A binder at this site on a bacterial pilus assembly protein faces a mixed chemical problem: a largely helical surface interleaves hydrophobic side chains, which favor burial, with charged ones, which need water or a polar partner. The binder is a 115-residue nanobody, and its loops are called CDR1 to CDR3. All structures, and all gains, losses and neutral effects, are computational estimates rather than measurements.

Target sequence: MNKKRVILDTGPLVAFLNKSDRYHEWAVMQFARLLPPFYTCEAVLSESCFLLRNYEKGLINIFQLLERELLKIAFNLQDEFSAISILLNKYNNVPISLADGCLVRMAEQITNSCICTLDSDFKIYRKDKRKIIPILMPEDL

Starting nanobody: QVQLQESGGGLVQAGGSLRLSCAVSGIDFKDVYAYWYRQAPGKQRELVAIILDSGTTNYADSAKGRFTISRDNTKNTVYLQMDNLKPEDTAVYYCNALYDVEFYWGQGTQVTVSS

Predicted complex (target, then binder):
Amino acid sequence: MNKKRVILDTGPLVAFLNKSDRYHEWAVMQFARLLPPFYTCEAVLSESCFLLRNYEKGLINIFQLLERELLKIAFNLQDEFSAISILLNKYNNVPISLADGCLVRMAEQITNSCICTLDSDFKIYRKDKRKIIPILMPEDL
Amino acid sequence: QVQLQESGGGLVQAGGSLRLSCAVSGIDFKDVYAYWYRQAPGKQRELVAIILDSGTTNYADSAKGRFTISRDNTKNTVYLQMDNLKPEDTAVYYCNALYDVEFYWGQGTQVTVSS
Repeated sequence: MNKKRVILDTGPLVAFLNKSDRYHEWAVMQFARLLPPFYTCEAVLSESCFLLRNYEKGLINIFQLLERELLKIAFNLQDEFSAISILLNKYNNVPISLADGCLVRMAEQITNSCICTLDSDFKIYRKDKRKIIPILMPEDL
Repeated sequence: QVQLQESGGGLVQAGGSLRLSCAVSGIDFKDVYAYWYRQAPGKQRELVAIILDSGTTNYADSAKGRFTISRDNTKNTVYLQMDNLKPEDTAVYYCNALYDVEFYWGQGTQVTVSS
């Protein structure tokens, strides 16, 4: 049984955990149809913790997703910081974040993967120098 | 302890109908998002339908127009009405619930559609 590996950005994670999010229903559908674990990085978790800090159970639920193995941290920034520095400099004309750079690098490292995101800037980023990154996002973005 | 119990499966002729039920206990059902999945032999488990706590529904393309998911919060039960059944609908059907960021699975019920 082959499954596509899903790399999860901040937007869909926050949308899944926040019932009031504009994309909540879309995120719930993705979590329902895609097979876990969803791979991510600590930079995404840091952004998500901040965005959910005032929501009931927001922070607790992020860590429950990790405990239940629905979400998995699969990136080591200390090992990859040189590659990330190059990526961030390459895209200095786009508002690229540390999390974005980490996710692009993860897409280079994880075979048969896609990035689940609400950020259309991932249409601009490339993996392996010039390859298009497979993206999963709402149709209206 | 959370329990999901499916029922209503069985053998049916092509073109026929079945109604699956999933009784949910051990959680506050009004806050549950509920799902039906199916898995045919040798294939991946696939989503069939979802119903949110608001009553909003969504369907896989293979189910649209033929299957209807519904819920009865007074009976803590989710239903899947399956009409115009086809042999390719033959599978084990699983109820699933999302509550408090955890997914709970039922044991499944067999649906067999004869040609």

Numbering is sequential along each chain. Every change is in the binder, and each trial is compared with the baseline, the best design up to that point.

In trial 1, owing to p.Tyr33Gln, p.Val101Thr and p.Phe103Ser, the predicted complex weakens greatly. No reliable pose emerges. In the baseline, binder Tyr33 (CDR1) lies against target Lys19, His24 and Val28 and hydrogen-bonds to His24, while CDR3 Val101 and Phe103 meet target Asn61 and Leu70, respectively. Losing so much nonpolar surface may be the cause.

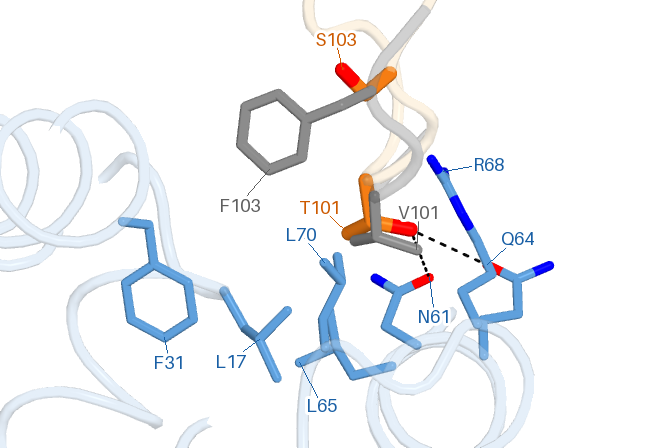
p.Val101Thr and p.Phe103Ser near target Asn61, Arg68 and Leu70, with old side chains gray, new ones orange and target residues blue. In every panel, a dashed line is a polar contact in that particular model; the text follows the consensus of the predictions, so the two can differ.

After p.Leu52Tyr and p.Glu102Trp in trial 2, the binder is predicted to bind more loosely. CDR2 Tyr52 adds contact with target Val28 and a hydrogen bond to the Glu25 backbone. Trp102 gains target Gln64 but gives up the salt bridge to Arg68, and binder Phe103 shifts from target Leu70 to Phe16. The bulky indole may disturb CDR3.

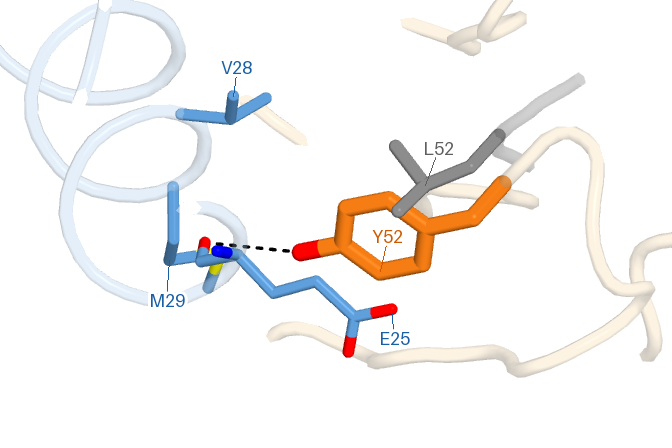
p.Leu52Tyr with target Glu25, Val28 and Met29.

The trial 3 variant, with p.Tyr33Phe, p.Asp53Glu and p.Phe103Leu, is expected to bind far less avidly than the baseline. Its placement is uncertain. Though conservative, the changes remove the hydroxyl at 33, lengthen the acid that pairs with target Lys19, and shrink the side chain facing target Leu70; any could be responsible.

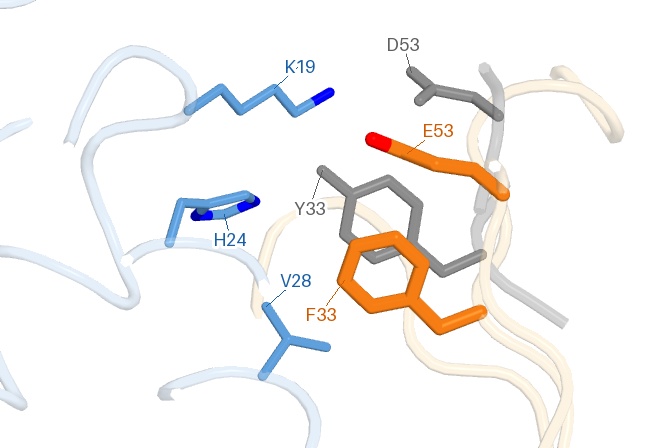
p.Tyr33Phe and p.Asp53Glu with target Lys19, His24 and Val28.

In trial 4, owing to p.Tyr33His and p.Leu52Val, the modelled complex weakens. His33 retains the hydrogen bond to target His24 and contact with Val28, but no longer packs against Lys19 or His24. Val52 still meets target Glu25, which binder Asp53 now approaches, like charge to like. Hydrogen bonding alone apparently does not replace the tyrosine ring.

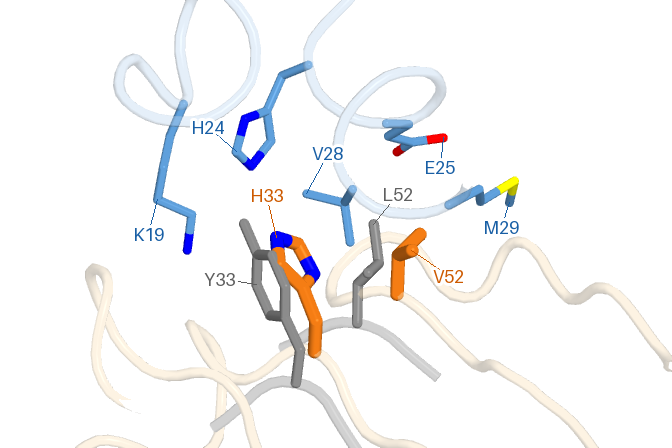
p.Tyr33His and p.Leu52Val with target Lys19, His24, Glu25 and Val28.

After p.Ser54Asn, p.Thr56Asn and p.Asn58Tyr in trial 5, the binder is predicted to bind tighter. In CDR2, Asn56 turns a glancing contact with target Glu25 into a hydrogen bond, and Asn54 begins to brush it. Tyr58 keeps contact with target Met29 while also covering and hydrogen-bonding to Glu25. Neutral donors plausibly suit this carboxylate. All three changes enter the baseline.

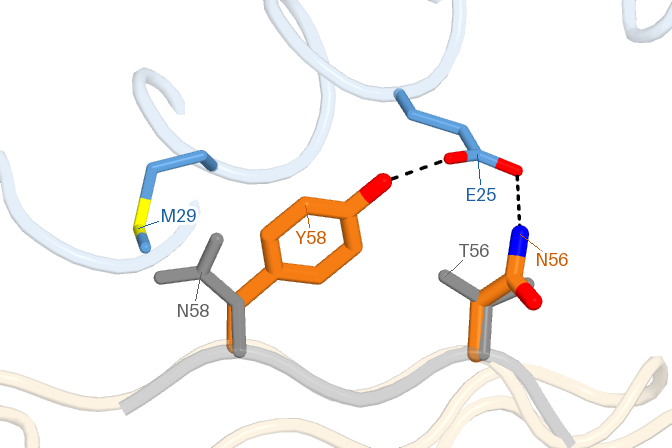
p.Asn58Tyr and p.Thr56Asn with target Glu25 and Met29.

The trial 6 variant, with p.Tyr33Met, p.Tyr35Trp and p.Glu102Ala, is expected to bind much less avidly than the baseline. Met33 retains only target Val28, and Ala102 cannot form the salt bridge to target Arg68. Trp35 still meets target Ala32, but binder framework residues Tyr37 and Leu47 stop packing there, suggesting that the larger ring crowds them out.

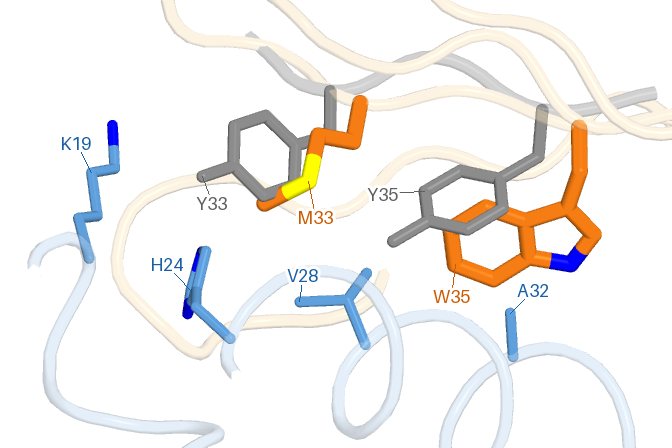
p.Tyr33Met and p.Tyr35Trp with target Lys19, His24, Val28 and Ala32.

In trial 7, owing to p.Asp31Glu, p.Glu102Ile and p.Phe103Asn, the predicted complex strengthens. Position 31 has no lasting contact before or after. Ile102 rests against target Arg68 without the salt bridge, and Asn103 only grazes Arg68, abandoning target Leu70. The contacts do not explain the gain, but show that those two interactions are dispensable here. All three changes are retained.

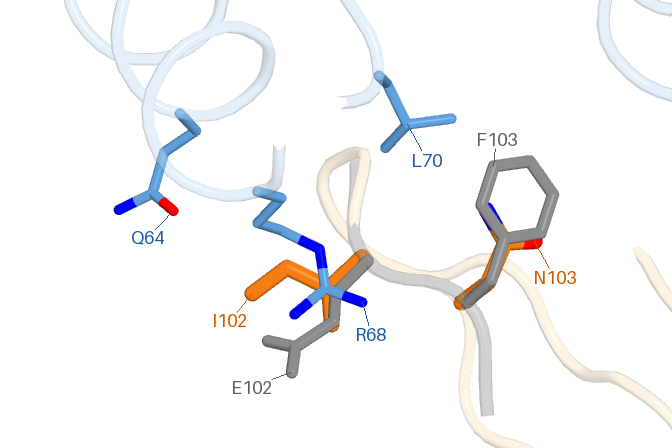
p.Glu102Ile and p.Phe103Asn with target Gln64, Arg68 and Leu70.

After p.Ile50Asn, p.Leu98Phe and p.Val101Asn in trial 8, the binder is predicted to bind far more loosely. No dependable pose is found. The original aliphatic side chains meet target Met29, Phe16 and Asn61, respectively. Burying two amides in their place could be costly, although the added ring may also contribute.

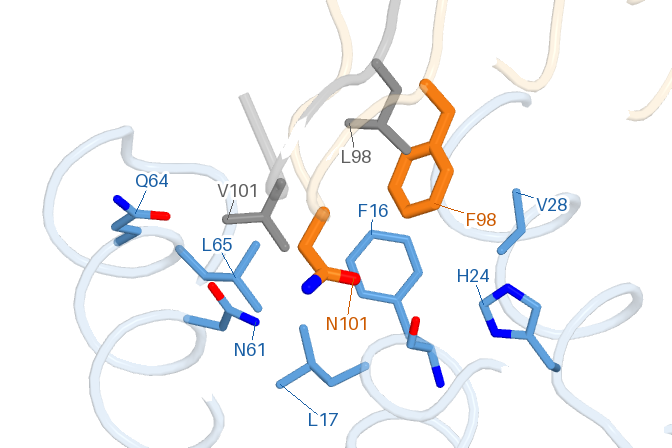
p.Val101Asn and p.Leu98Phe with target Phe16, Asn61, Gln64 and Leu65.

The trial 9 variant, with the reversions p.Asn54Ser, p.Tyr58Asn and p.Ile102Glu, is expected to bind less avidly than the baseline. Positions 54 and 58, both hydrogen-bonded to target Glu25 in the baseline, lose those bonds. Glu102 restores the salt bridge to target Arg68, which apparently does not compensate.

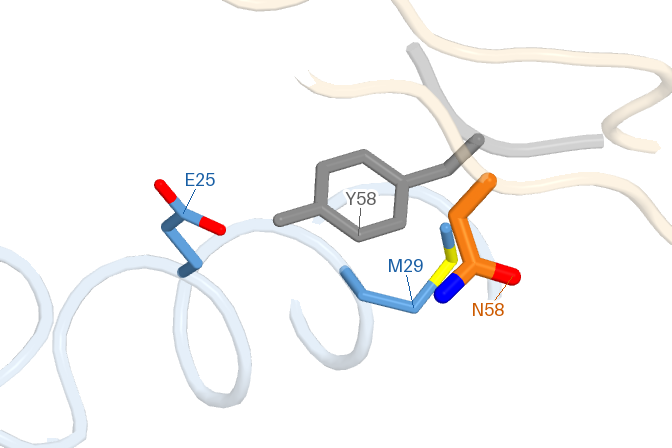
p.Tyr58Asn with target Glu25 and Met29.

In trial 10, owing to p.Asp53Phe, p.Tyr58Ala and p.Leu98Tyr, the modelled complex weakens sharply. Phe53 forfeits the salt bridge to target Lys19 and finds no stable partner, although binder Glu31 takes up that lysine. Ala58 keeps target Met29 but loses Glu25, while Tyr98 still meets target Phe16. The lost CDR2 polar contacts are a plausible cause.

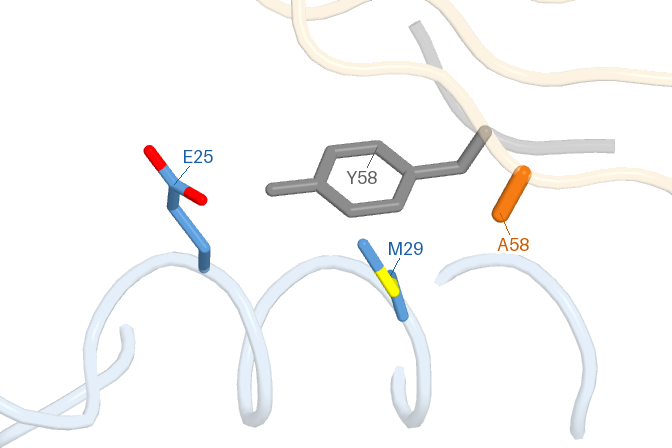
p.Tyr58Ala with target Glu25 and Met29.

After p.Tyr33Trp and p.Tyr58Asn in trial 11, the binder is predicted to bind much more loosely. The model cannot place it with confidence. Asn58 also appears in the milder loss of trial 9, so suspicion falls on Trp33, which may not fit the tyrosine's niche among target Lys19, His24 and Val28.

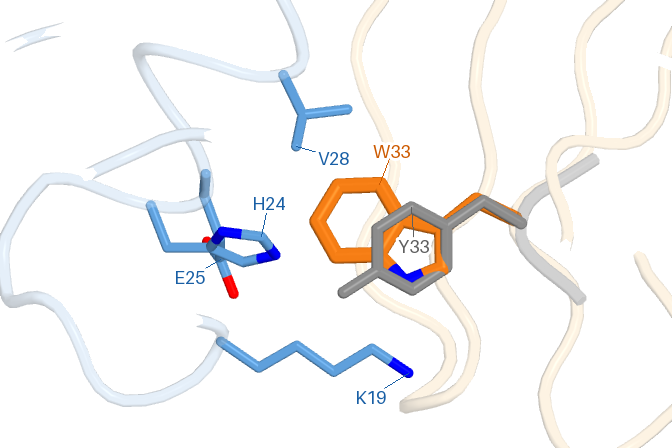
p.Tyr33Trp with target Lys19, His24, Glu25 and Val28.

The trial 12 variant, with p.Leu52Phe and p.Tyr99Glu, is expected to bind more avidly than the baseline. Phe52 extends the leucine's contact with target Glu25 to Val28, whereas CDR3 position 99 has no persistent contact either way. Binder Val101 gains target Leu65, although binder Tyr58 releases Glu25. Broader hydrophobic packing may explain the gain. Both changes are carried forward.

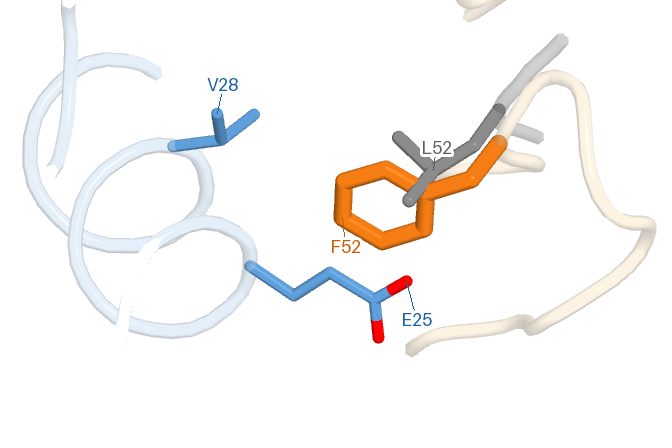
p.Leu52Phe with target Glu25 and Val28.

In trial 13, with p.Phe52Tyr and p.Leu98Trp, the predicted complex stays about as stable as before. Tyr52 adds a hydrogen bond to the target Glu25 backbone, and Trp98 reaches target Leu70 as well as Phe16. The additions may merely offset the cost of desolvating polar groups. The baseline stands.

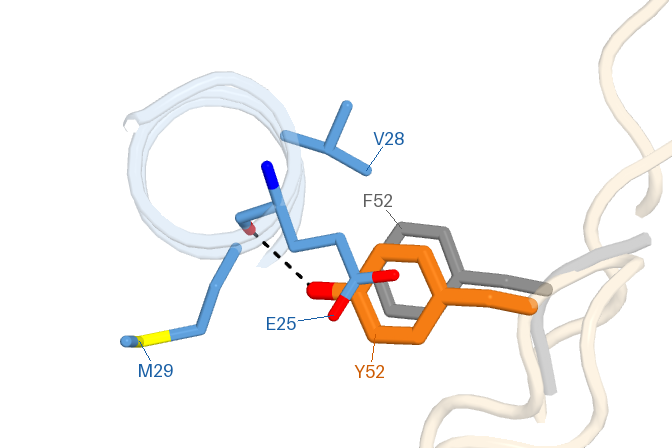
p.Phe52Tyr with target Glu25, Val28 and Met29.

After p.Ile50Pro, p.Phe52Leu and p.Asn56Phe in trial 14, the binder is predicted to bind more loosely. Pro50 keeps contact with target Met29, but Leu52 only skims target Glu25 and Val28. Phe56 covers Glu25 and Met29 without the asparagine's hydrogen bond, perhaps leaving the carboxylate poorly satisfied.

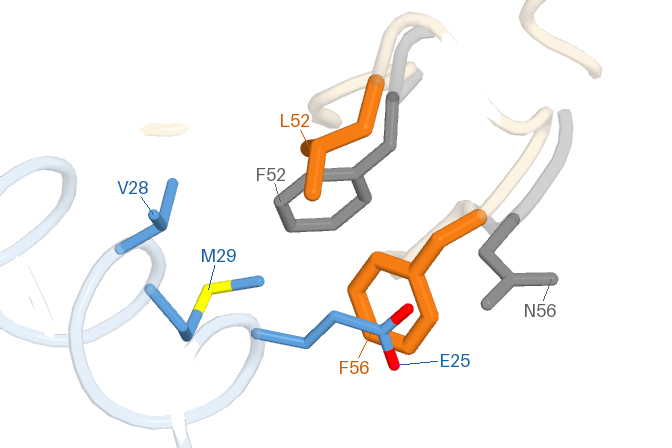
p.Asn56Phe and p.Phe52Leu with target Glu25, Val28 and Met29.

The trial 15 variant, with p.Ile50Leu and p.Phe52Tyr, is expected to bind about as well as the baseline, which is kept. Leu50 meets target Met29 as isoleucine does. Tyr52 again bonds to the target Glu25 backbone without net benefit, suggesting that the ring matters more than its hydroxyl.

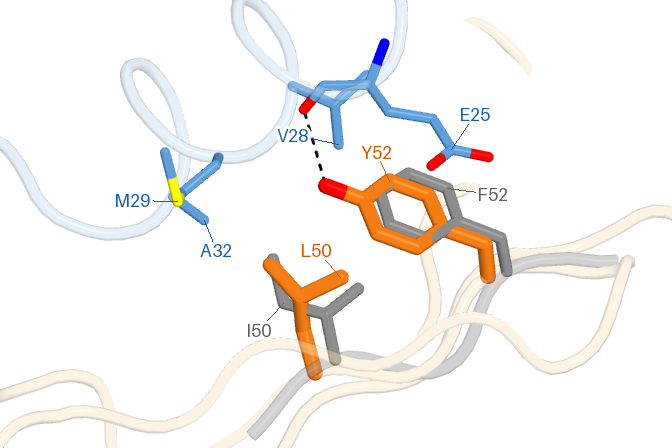
p.Phe52Tyr and p.Ile50Leu with target Glu25, Val28, Met29 and Ala32.

In trial 16, owing to p.Tyr33Ser, p.Tyr35Trp and p.Ile50Thr, the predicted complex weakens greatly. Ser33 loses all the tyrosine's steady contacts, while Thr50 still meets target Met29. Trp35 adds target Val28, but binder Leu47 again leaves target Ala32. An emptied niche at 33 and crowding at 35 may both contribute.

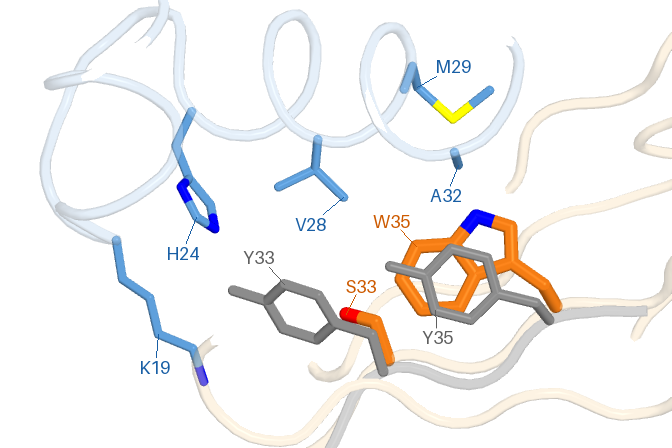
p.Tyr35Trp and p.Tyr33Ser with target Lys19, His24, Val28 and Ala32.

The best design is the trial 12 variant, which includes the changes from trials 5 and 7. It has a confidently modelled interface and is predicted to bind far better than the starting nanobody.

Final sequence: QVQLQESGGGLVQAGGSLRLSCAVSGIDFKEVYAYWYRQAPGKQRELVAIIFDNGNTYYADSAKGRFTISRDNTKNTVYLQMDNLKPEDTAVYYCNALEDVINYWGQGTQVTVSS

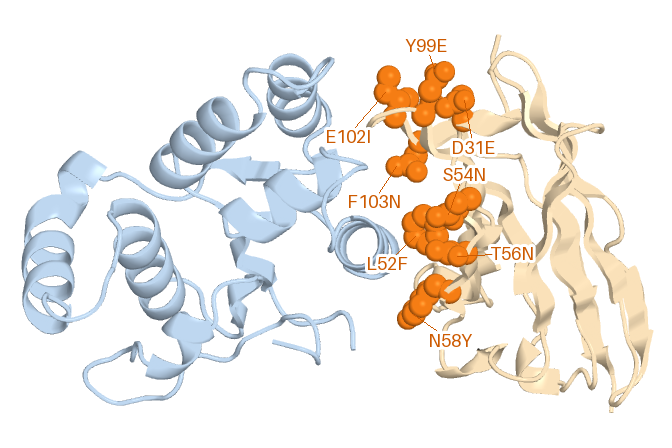
The final complex, with the target pale blue, the binder pale orange and side chains differing from the start as orange spheres.

The predictions favor tyrosine at binder position 33, against target Lys19, His24 and Val28; every variant replacing it fares worse, though always alongside other changes. In CDR2 they favor isoleucine or leucine at 50 and tyrosine at 58 against target Met29, phenylalanine or tyrosine at 52 over target Val28, aspartate at 53 for target Lys19, and asparagines at 54 and 56 for target Glu25. Binder Tyr35, Tyr37 and Leu47 surround target Ala32. In CDR3, Leu98 meets target Phe16, Asp100 (never varied) pairs with target Lys57, and Val101 lies against target Asn61, Gln64 and Leu65; neither an acid at 102 nor a ring at 103 appears necessary. With the caveat that no change is tested alone, the predictions argue against tryptophan at 35 or 102, polar replacements at 50 or 101, and removal of the hydrogen-bond donors around target Glu25.